# Side-chain changes in a nanobody designed against a DUF4160 protein

The target is a DUF4160 domain-containing protein from the Bacteroidota/Chlorobiota group.

Target sequence: MPTVFEILGYRFFFYSNESNEPIHVHVEKGDAEAKIWMNPILEQYAYGFKSRERKEIIKLAKENSDKIIKSWNEHFKK

Starting nanobody, numbered sequentially along the chain: EVQLVESGGGLVQPGGSLRLSCAASGVTFSNNLMGWFRQAPGKGREFVATHSIRNGVGRTNYADSVKGRFTISRDNAGNSVYLQMNSLRAEDTAVYYCLFRAFAATPDSFSYLYWGQGTQVTVSS

In silico complex, binder last:
């Protein structure tokens, strides 16, 4: 299942065809998308999001980092 | 599996124009986003423009640095995306990558992201 969780209309998920990269999560809302590295937590790219939303996404990634990391390890099992 | 083939890059003088094309083949997703990122030497990939189709309705989005100069469009079948680049500047020099993002039908659906191989755009006197 690609969705890790959904909060405030943001869907945090993994693409099924993207497995050979450092741990990260994708976030979407409508047409907007961001890619967030998890170690350390940094935005790689974003489009369609406003500045406030980009800051909110980083905050949510930090607050939910244990869940994201656990889901990554389970989904991509290494 | 979606395959992306870019074309239309080249060398052009400042103020000039180029039209990039990207053809998607393999599998057709009716709800998708196609678009363009670019990468200059020594820099990360930068968003340029996107065109989404959801239930037959198209929407566009542009980076501030290209608004008014670049126009993104699709062919009638929606399998190709184009980037008309006008009033080109030296800072537009980069490898331009086509992207295809399949929208998930439900939260439990698999999500897919594809990138093209890139086409070089060089703006130089």
């Amino acid at each position: 299942m690609p969705t890790v969780f959904e909060i405030l209309g943001y869907r945090f998920f993994f693409y099924s065809n993207e497995s050979n990269e450092p741990i990260h999560v994708h976030v979407e809302k409508g047409d907007a998308e961001a890619k967030i590295w998890m170690n350390p937590i940094l935005e790689q790219y974003a489009y369609g999001f406003k500045s406030r939303e980009r800051k909110e996404i980083i905050k949510l990634a930090k607050e939910n980092s244990d869940k994201i990391i656990k889901s990554w390890n389970e989904h991509f099992k290494k | 599996e979606v395959q992306l083939v870019e074309s239309g890059g080249g060398l052009v003088q400042p103020g000039g124009s180029l039209r990039l094309s990207c053809a998607a083949s393999g599998v057709t997703f009716s709800n998708n986003l196609m678009g363009w990122f670019r990468q200059a030497p020594g820099k990360g990939r930068e968003f340029v423009a996107t065109h989404s189709i959801r239930n037959g309705v198209g929407r566009t989005n542009y980076a501030d640095s290209v608004k008014g100069r670049f126009t993104i469009s699709r062919d009638n079948a929606g399998n190709s995306v184009y980037l008309q680049m006008n009033s080109l500047r030296a800072e537009d020099t980069a490898v331009y990558y086509c992207l295809f993002r399949a929208f998930a039908a439900t939260p439990d659906s698999f999500s897919y992201l594809y990138w093209g191989q890139g086409t070089q755009v060089t703006v130089s006197s």

All structures and changes in binding described here are computed predictions, not measurements.

## Round 1: T50->W + R101->F + F103->N

The binder's T50, in CDR2, rests against target Y47. In CDR3, R101 forms salt bridges with target E28 and E33, hydrogen-bonds to Y47 and the D31 backbone, and lies against Y15, while F103 grazes G30 and D31. With these changes, the binder is likely far looser than the starting design, and the model cannot place it reliably. Removing a positive charge from an acidic patch is a plausible cause, though the changes cannot be separated.

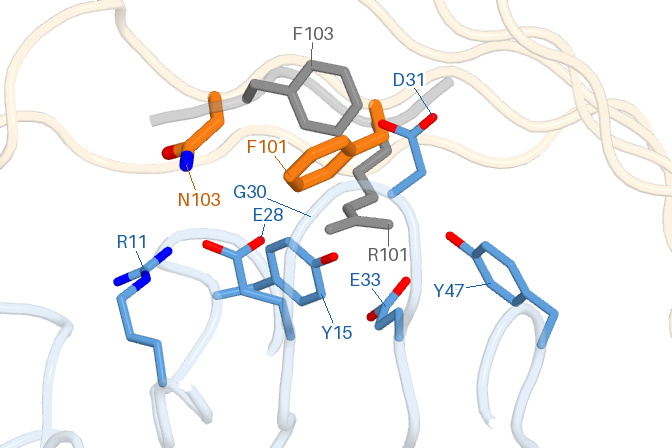
R101->F + F103->N laid onto the earlier pose near target E28, D31 and E33, with old side chains gray, new ones orange and target residues blue. The close-ups each come from a single predicted structure, whose polar contacts are dashed; a bond that most other predictions lack is treated as absent in the text.

## Round 2: L33->I + F103->L + L113->P

The binder's L33, in CDR1, contacts target Y47, and F103 skims G30 and D31. L113, in CDR3, lies against target Y15 and hydrogen-bonds through its backbone to N17. The variant shows greatly reduced predicted binding, again without a dependable pose. Proline lacks an amide hydrogen and restricts the backbone, so it may disrupt the link to N17.

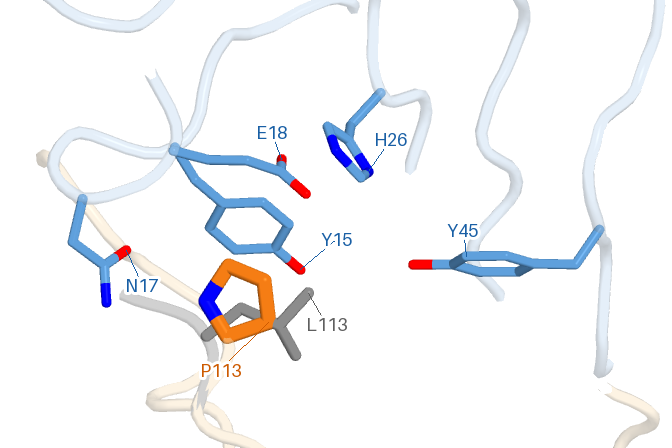
L113->P laid onto the earlier pose near target Y15, N17 and E18.

## Round 3: L33->V + S111->G

Binder L33 meets target Y47. S111, in CDR3, hydrogen-bonds to target R11, sits against F13 and Y15, and pairs backbone to backbone with S16. Versus the working design, still the starting sequence, this variant is probably the weaker binder. V33 still reaches Y47, but G111 keeps only a faint contact with Y15. Glycine's flexibility may loosen this stretch of the loop.

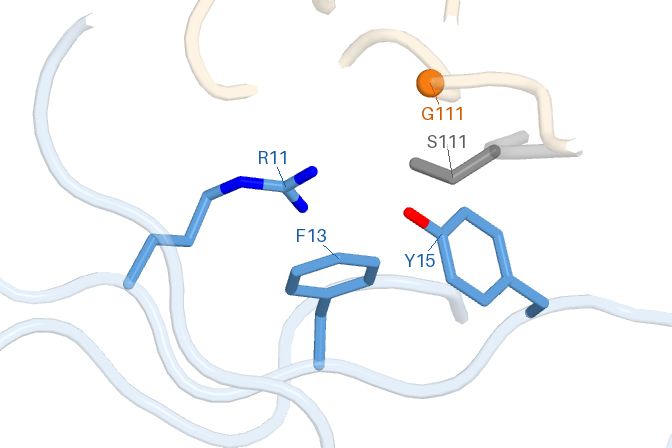
S111->G beside target R11, F13 and Y15.

## Round 4: F103->Y + S111->A

Binder F103 lies at the fringe of target G30 and D31, and S111 lends its hydroxyl to target R11. The variant is predicted to bind more loosely than the working design. A111 keeps Y15 and the S16 pairing but loses R11 and F13, while Y103 only brushes D31. Binder R101 also gives up its hydrogen bonds to D31 and Y47 and approaches the like-charged target R11, which may add to the cost.

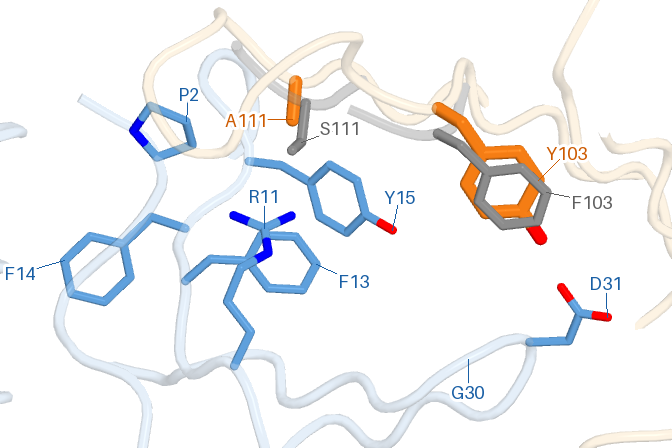
S111->A + F103->Y with target R11, F13, Y15 and D31.

## Round 5: T50->F + P107->R

Binder T50 touches target Y47, and P107, in CDR3, makes a backbone hydrogen bond to target T3. Together the changes improve predicted binding, and the variant becomes the working design. F50 spans D31 and Y47, while R107 keeps the T3 bond and adds a salt bridge to target E6. The broader aromatic surface and the new charge pair could each help, apparently outweighing the loss of binder L33's packing with Y47 and R101's bridge to E33.

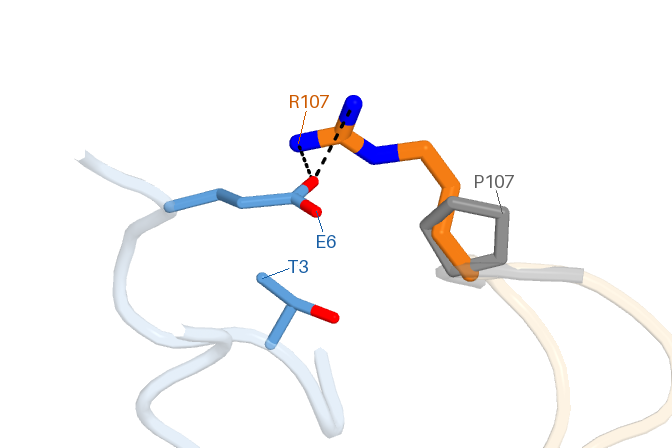
P107->R beside target T3 and E6.

## Round 6: A105->L + T106->S + S111->F

Binder A105 and T106, in CDR3, have no lasting contact with the target, whereas S111 engages target R11, F13, Y15 and S16. The resulting binder is likely looser than the working design. L105 and S106 remain off the interface. F111 keeps the S16 pairing and extends to target P2, but cannot hydrogen-bond to R11. Its ring may be too bulky for this site.

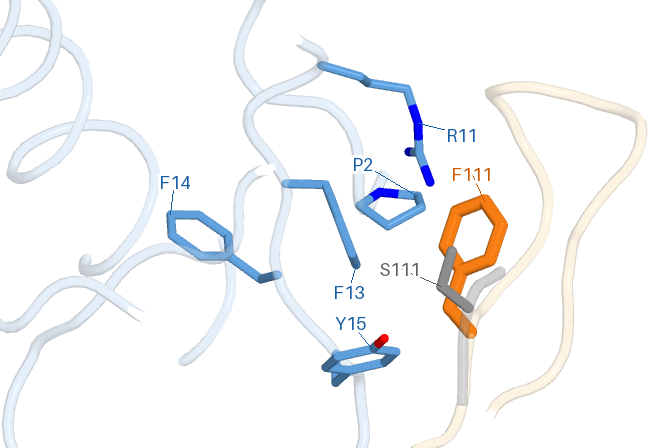
S111->F among target P2, R11, F13 and Y15.

## Round 7: F110->W + Y114->S

In the binder's CDR3, F110 rests on target P2 and S16, and Y114 lightly touches N17. The variant shows essentially unchanged predicted binding and is not carried forward. W110 additionally reaches target F14, Y15 and H75, while S114 leaves the interface and binder Y112 loses S16. The site seems to accommodate a larger ring, although gains and losses may cancel.

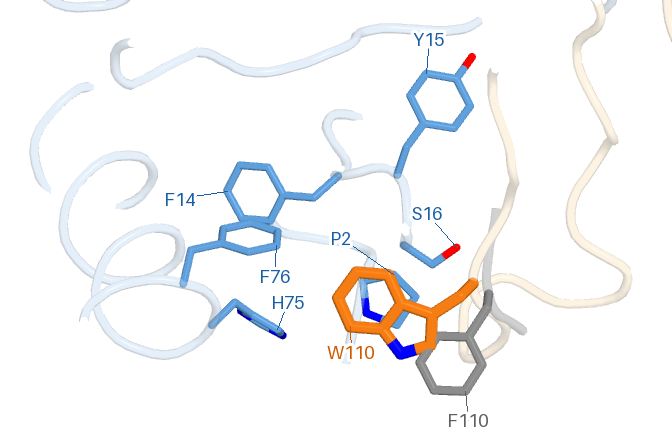
F110->W among target P2, F14, Y15, S16 and H75.

## Round 8: L33->V + A105->L

Binder L33 now only skims target D31 and Y47, and A105 stays clear of the target. Versus the working design, this variant is probably much the weaker binder. V33 grazes Y47 and L105 gains no partner. Elsewhere, binder F110 loses S16, and R101 loses its bond to G30 but regains the E33 bridge. These small shifts do not explain so large a drop.

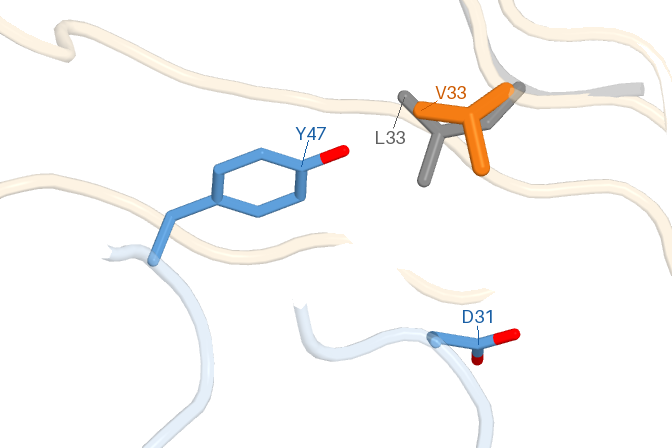
L33->V beside target D31 and Y47.

## Round 9: S52->T + R101->E + Y114->K

Binder S52, in CDR2, hydrogen-bonds to target D31, R101 bridges to E28 and lies against E33, and Y114 brushes N17. The variant is expected to bind far more loosely, and no credible complex emerges. Glutamate at 101 would face target E28, D31 and E33, making charge repulsion the likeliest explanation, though the other changes may contribute.

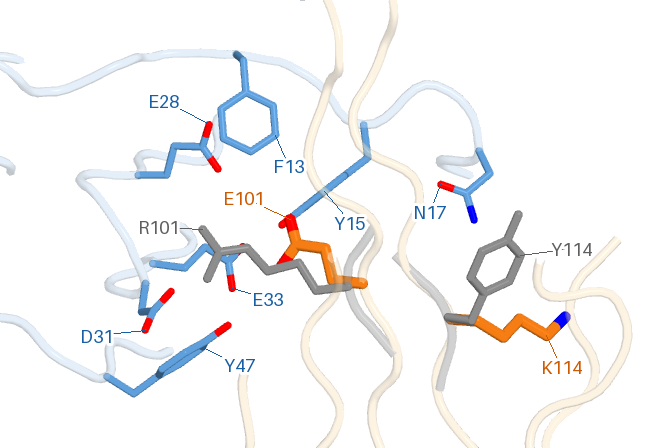
R101->E + Y114->K laid onto the earlier pose near target N17, E28, D31 and E33.

## Round 10: D108->T + S111->F

Binder D108, in CDR3, has a marginal contact with target P2, and S111 bonds to R11 and the S16 backbone. The pair greatly weakens predicted binding. T108 remains marginal, while F111 contacts P2, R11, F13 and Y15 but loses both hydrogen bonds. Binder Y112 also comes away from S16 and N17, suggesting that the ring displaces this part of CDR3.

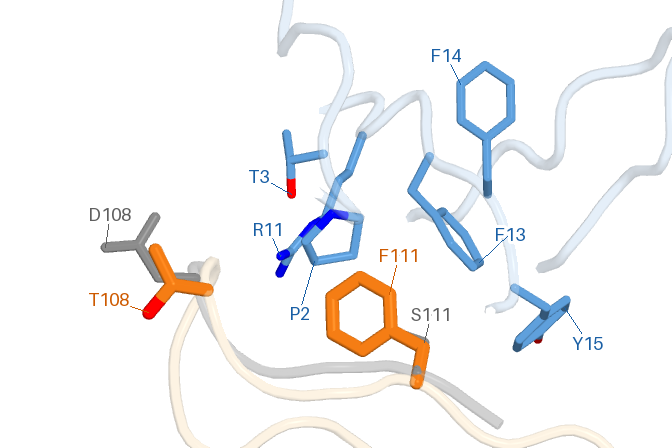
S111->F + D108->T with target P2, R11, F13 and Y15.

## Round 11: S109->V + Y112->W

In CDR3, binder S109 grazes target P2, and Y112 lies along S16 and N17. With both changed, the binder is likely looser than the working design. W112 keeps the same partners and V109 has none. Binder S111 loses F13 and R101 loses G30, so the added bulk may shift the loop slightly.

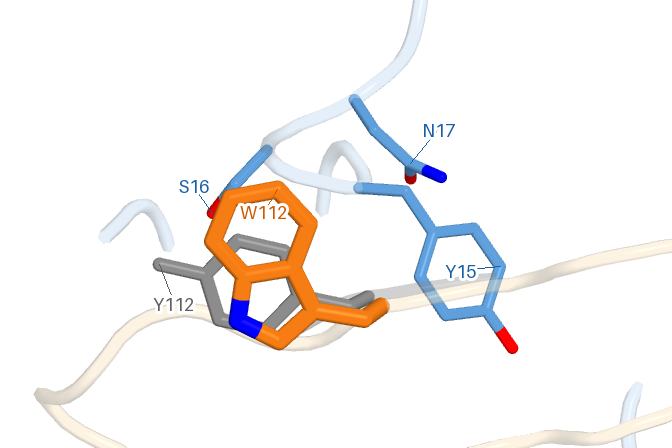
Y112->W beside target Y15, S16 and N17.

## Round 12: L33->I + Y112->R

Binder L33 sits at the edge of target D31 and Y47, and Y112 covers S16 and N17. The variant shows sharply reduced predicted binding. I33 settles against D31, and R112 retains only N17. Binder R101 regains the E33 bridge but loses its hydrogen bonds to G30, D31 and Y47 and nears target R11. The branched I33 beside D31 could be disturbing that network.

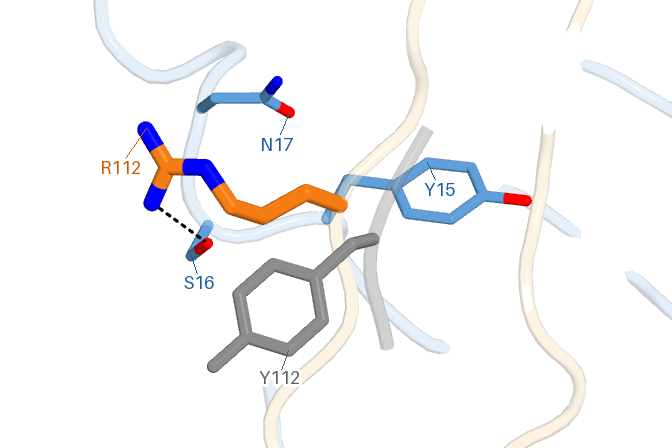
Y112->R beside target Y15, S16 and N17.

## Round 13: F50->S + S109->R + L113->V

Binder F50 covers target D31 and Y47, S109 skims P2, and L113 engages Y15 and N17. Versus the working design, this variant is probably a far weaker binder. S50 no longer reaches the target, and R109 only brushes P2 and T3. V113 keeps its partners and adds target E18, although binder Y112 loses N17 and R107 loses its T3 bond. The missing ring at 50 is a plausible main cause.

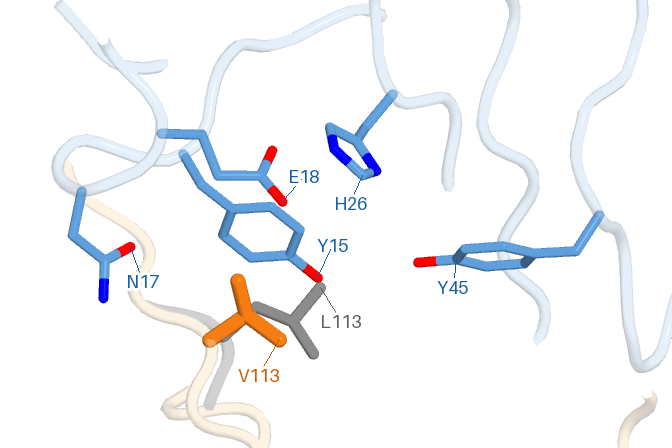
L113->V beside target Y15, N17 and E18.

## Round 14: A102->E + D108->T

Binder A102, in CDR3, has no persistent target contact, and D108 just reaches target P2. The variant is predicted to bind more tightly and becomes the working design. E102 grazes Y15 and T108 grazes P2, so any benefit is probably indirect: binder R101 recovers its E33 salt bridge, and R107 pairs backbone to backbone with T3. Binder S111 loses R11 and F13, so those contacts appear dispensable. Since T108 is also present in round 10, that loss points more toward F111.

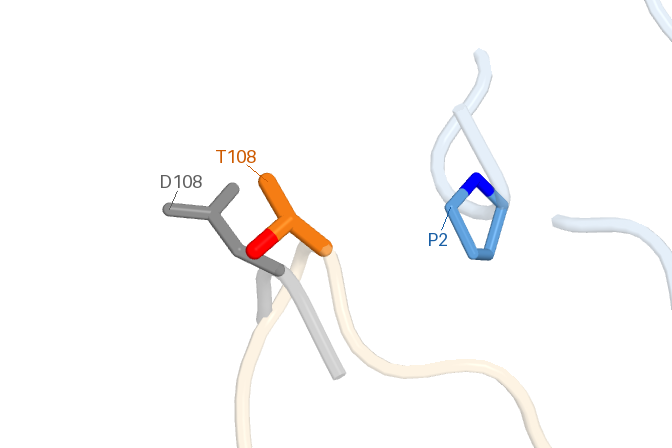
D108->T beside target P2.

## Round 15: L33->V + S111->F

In the new working design, binder L33 contacts target Y47, while S111 rests on Y15 and pairs with S16. These changes greatly weaken predicted binding. V33 hardly reaches Y47. F111 keeps its partners and adds target M1 and F13, but binder R101 loses its bonds to the G30 and D31 backbone. Serine has no R11 bond to lose here, so crowding at 111, the altered shape at 33, or both may be responsible.

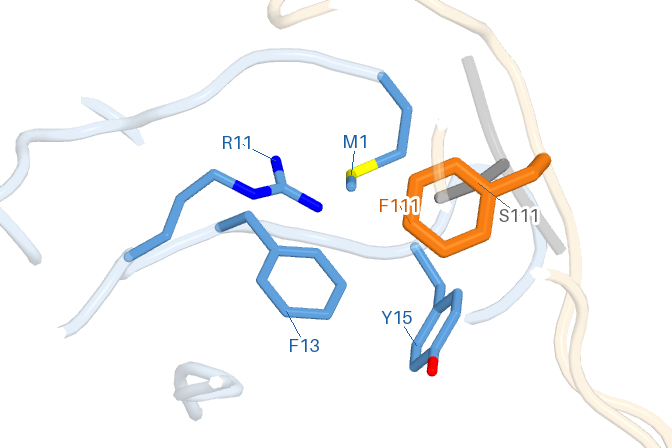
S111->F among target M1, R11, F13 and Y15.

## Round 16: A105->L + Y112->R + L113->I

Binder A105 is off the interface, Y112 lies along target S16 and N17, and L113 engages Y15 and N17. This binder is likely tighter than the working design and replaces it. L105 makes no lasting contact, and R112 touches only N17. I113 keeps its partners and adds E18, while binder S111 gains a further backbone bond to S16. A closer fit along target Y15 to E18 may explain the gain. L105 and R112 also occur in variants predicted to be weaker, so they either depend on context or are merely tolerated.

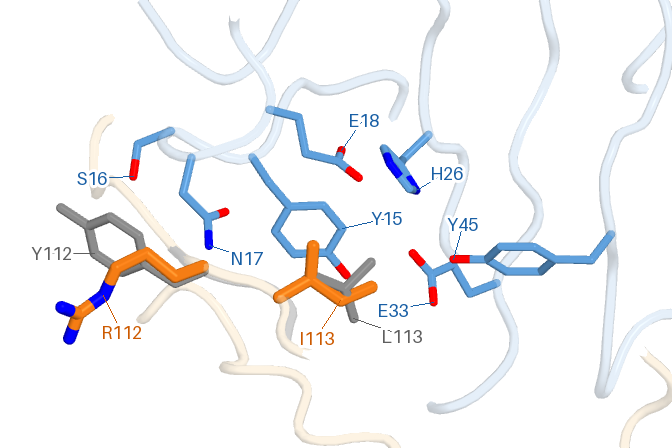
L113->I + Y112->R along target Y15, S16, N17 and E18.

## Round 17: R107->F + S109->A + R112->S

Binder R107 contacts target T3 and forms a salt bridge with E6, S109 skims P2, and R112 rests against N17. The variant shows much reduced predicted binding. F107 keeps T3 but loses E6, A109 remains peripheral, and S112 trades N17 for a hydrogen bond to S16. Losing the E6 charge pair is a likely contributor, consistent with round 5.

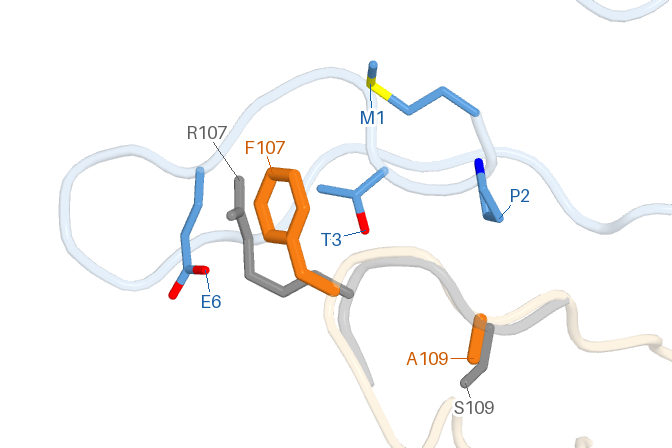
R107->F + S109->A with target P2, T3 and E6.

## The final design and what the target favors

The best design is that of round 16, carrying T50->F + A102->E + A105->L + P107->R + D108->T + Y112->R + L113->I. It is predicted to bind far better than the start, with a confidently modelled interface.

Final sequence: EVQLVESGGGLVQPGGSLRLSCAASGVTFSNNLMGWFRQAPGKGREFVAFHSIRNGVGRTNYADSVKGRFTISRDNAGNSVYLQMNSLRAEDTAVYYCLFREFALTRTSFSRIYWGQGTQVTVSS

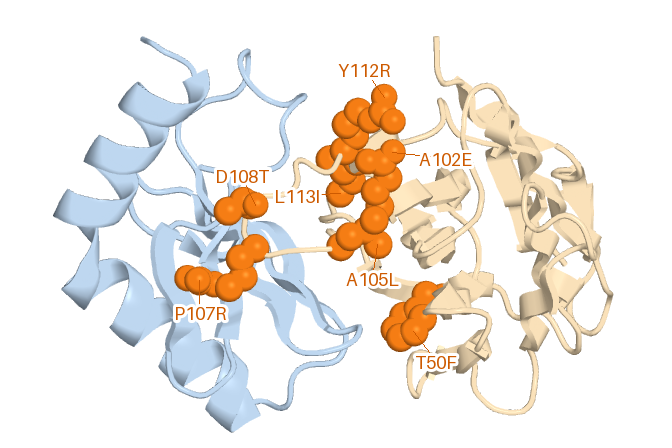
The whole final complex, with the target pale blue, the binder pale orange and side chains that differ from the start as orange spheres.

Because every round combines changes, preferences at single positions remain inferences. The predictions favor positive charge opposite the target's acidic residues: binder R101 at E28 and E33, R107 at E6, and the unaltered R54 at D31, which also accepts a hydrogen bond from binder S52. Around target Y45 and Y47 they favor aromatic surface, supplied by binder F50 and the framework residues F37, F47 and W115.

Along target Y15 to E18, they favor a CDR3 that keeps its backbone hydrogen bonds, with a small serine at 111 and an aliphatic residue at 113, isoleucine in the best design. Binder position 110 suits an aromatic ring against target P2, S16 and H75, although enlarging it brings no evident gain.

The predictions argue against removing the charge at binder positions 101 or 107, serine at 50, proline at 113, and glycine, alanine or phenylalanine at 111. Every variant with valine or isoleucine in place of L33 is also predicted to bind more weakly, so that leucine is best kept despite its modest contact with the target.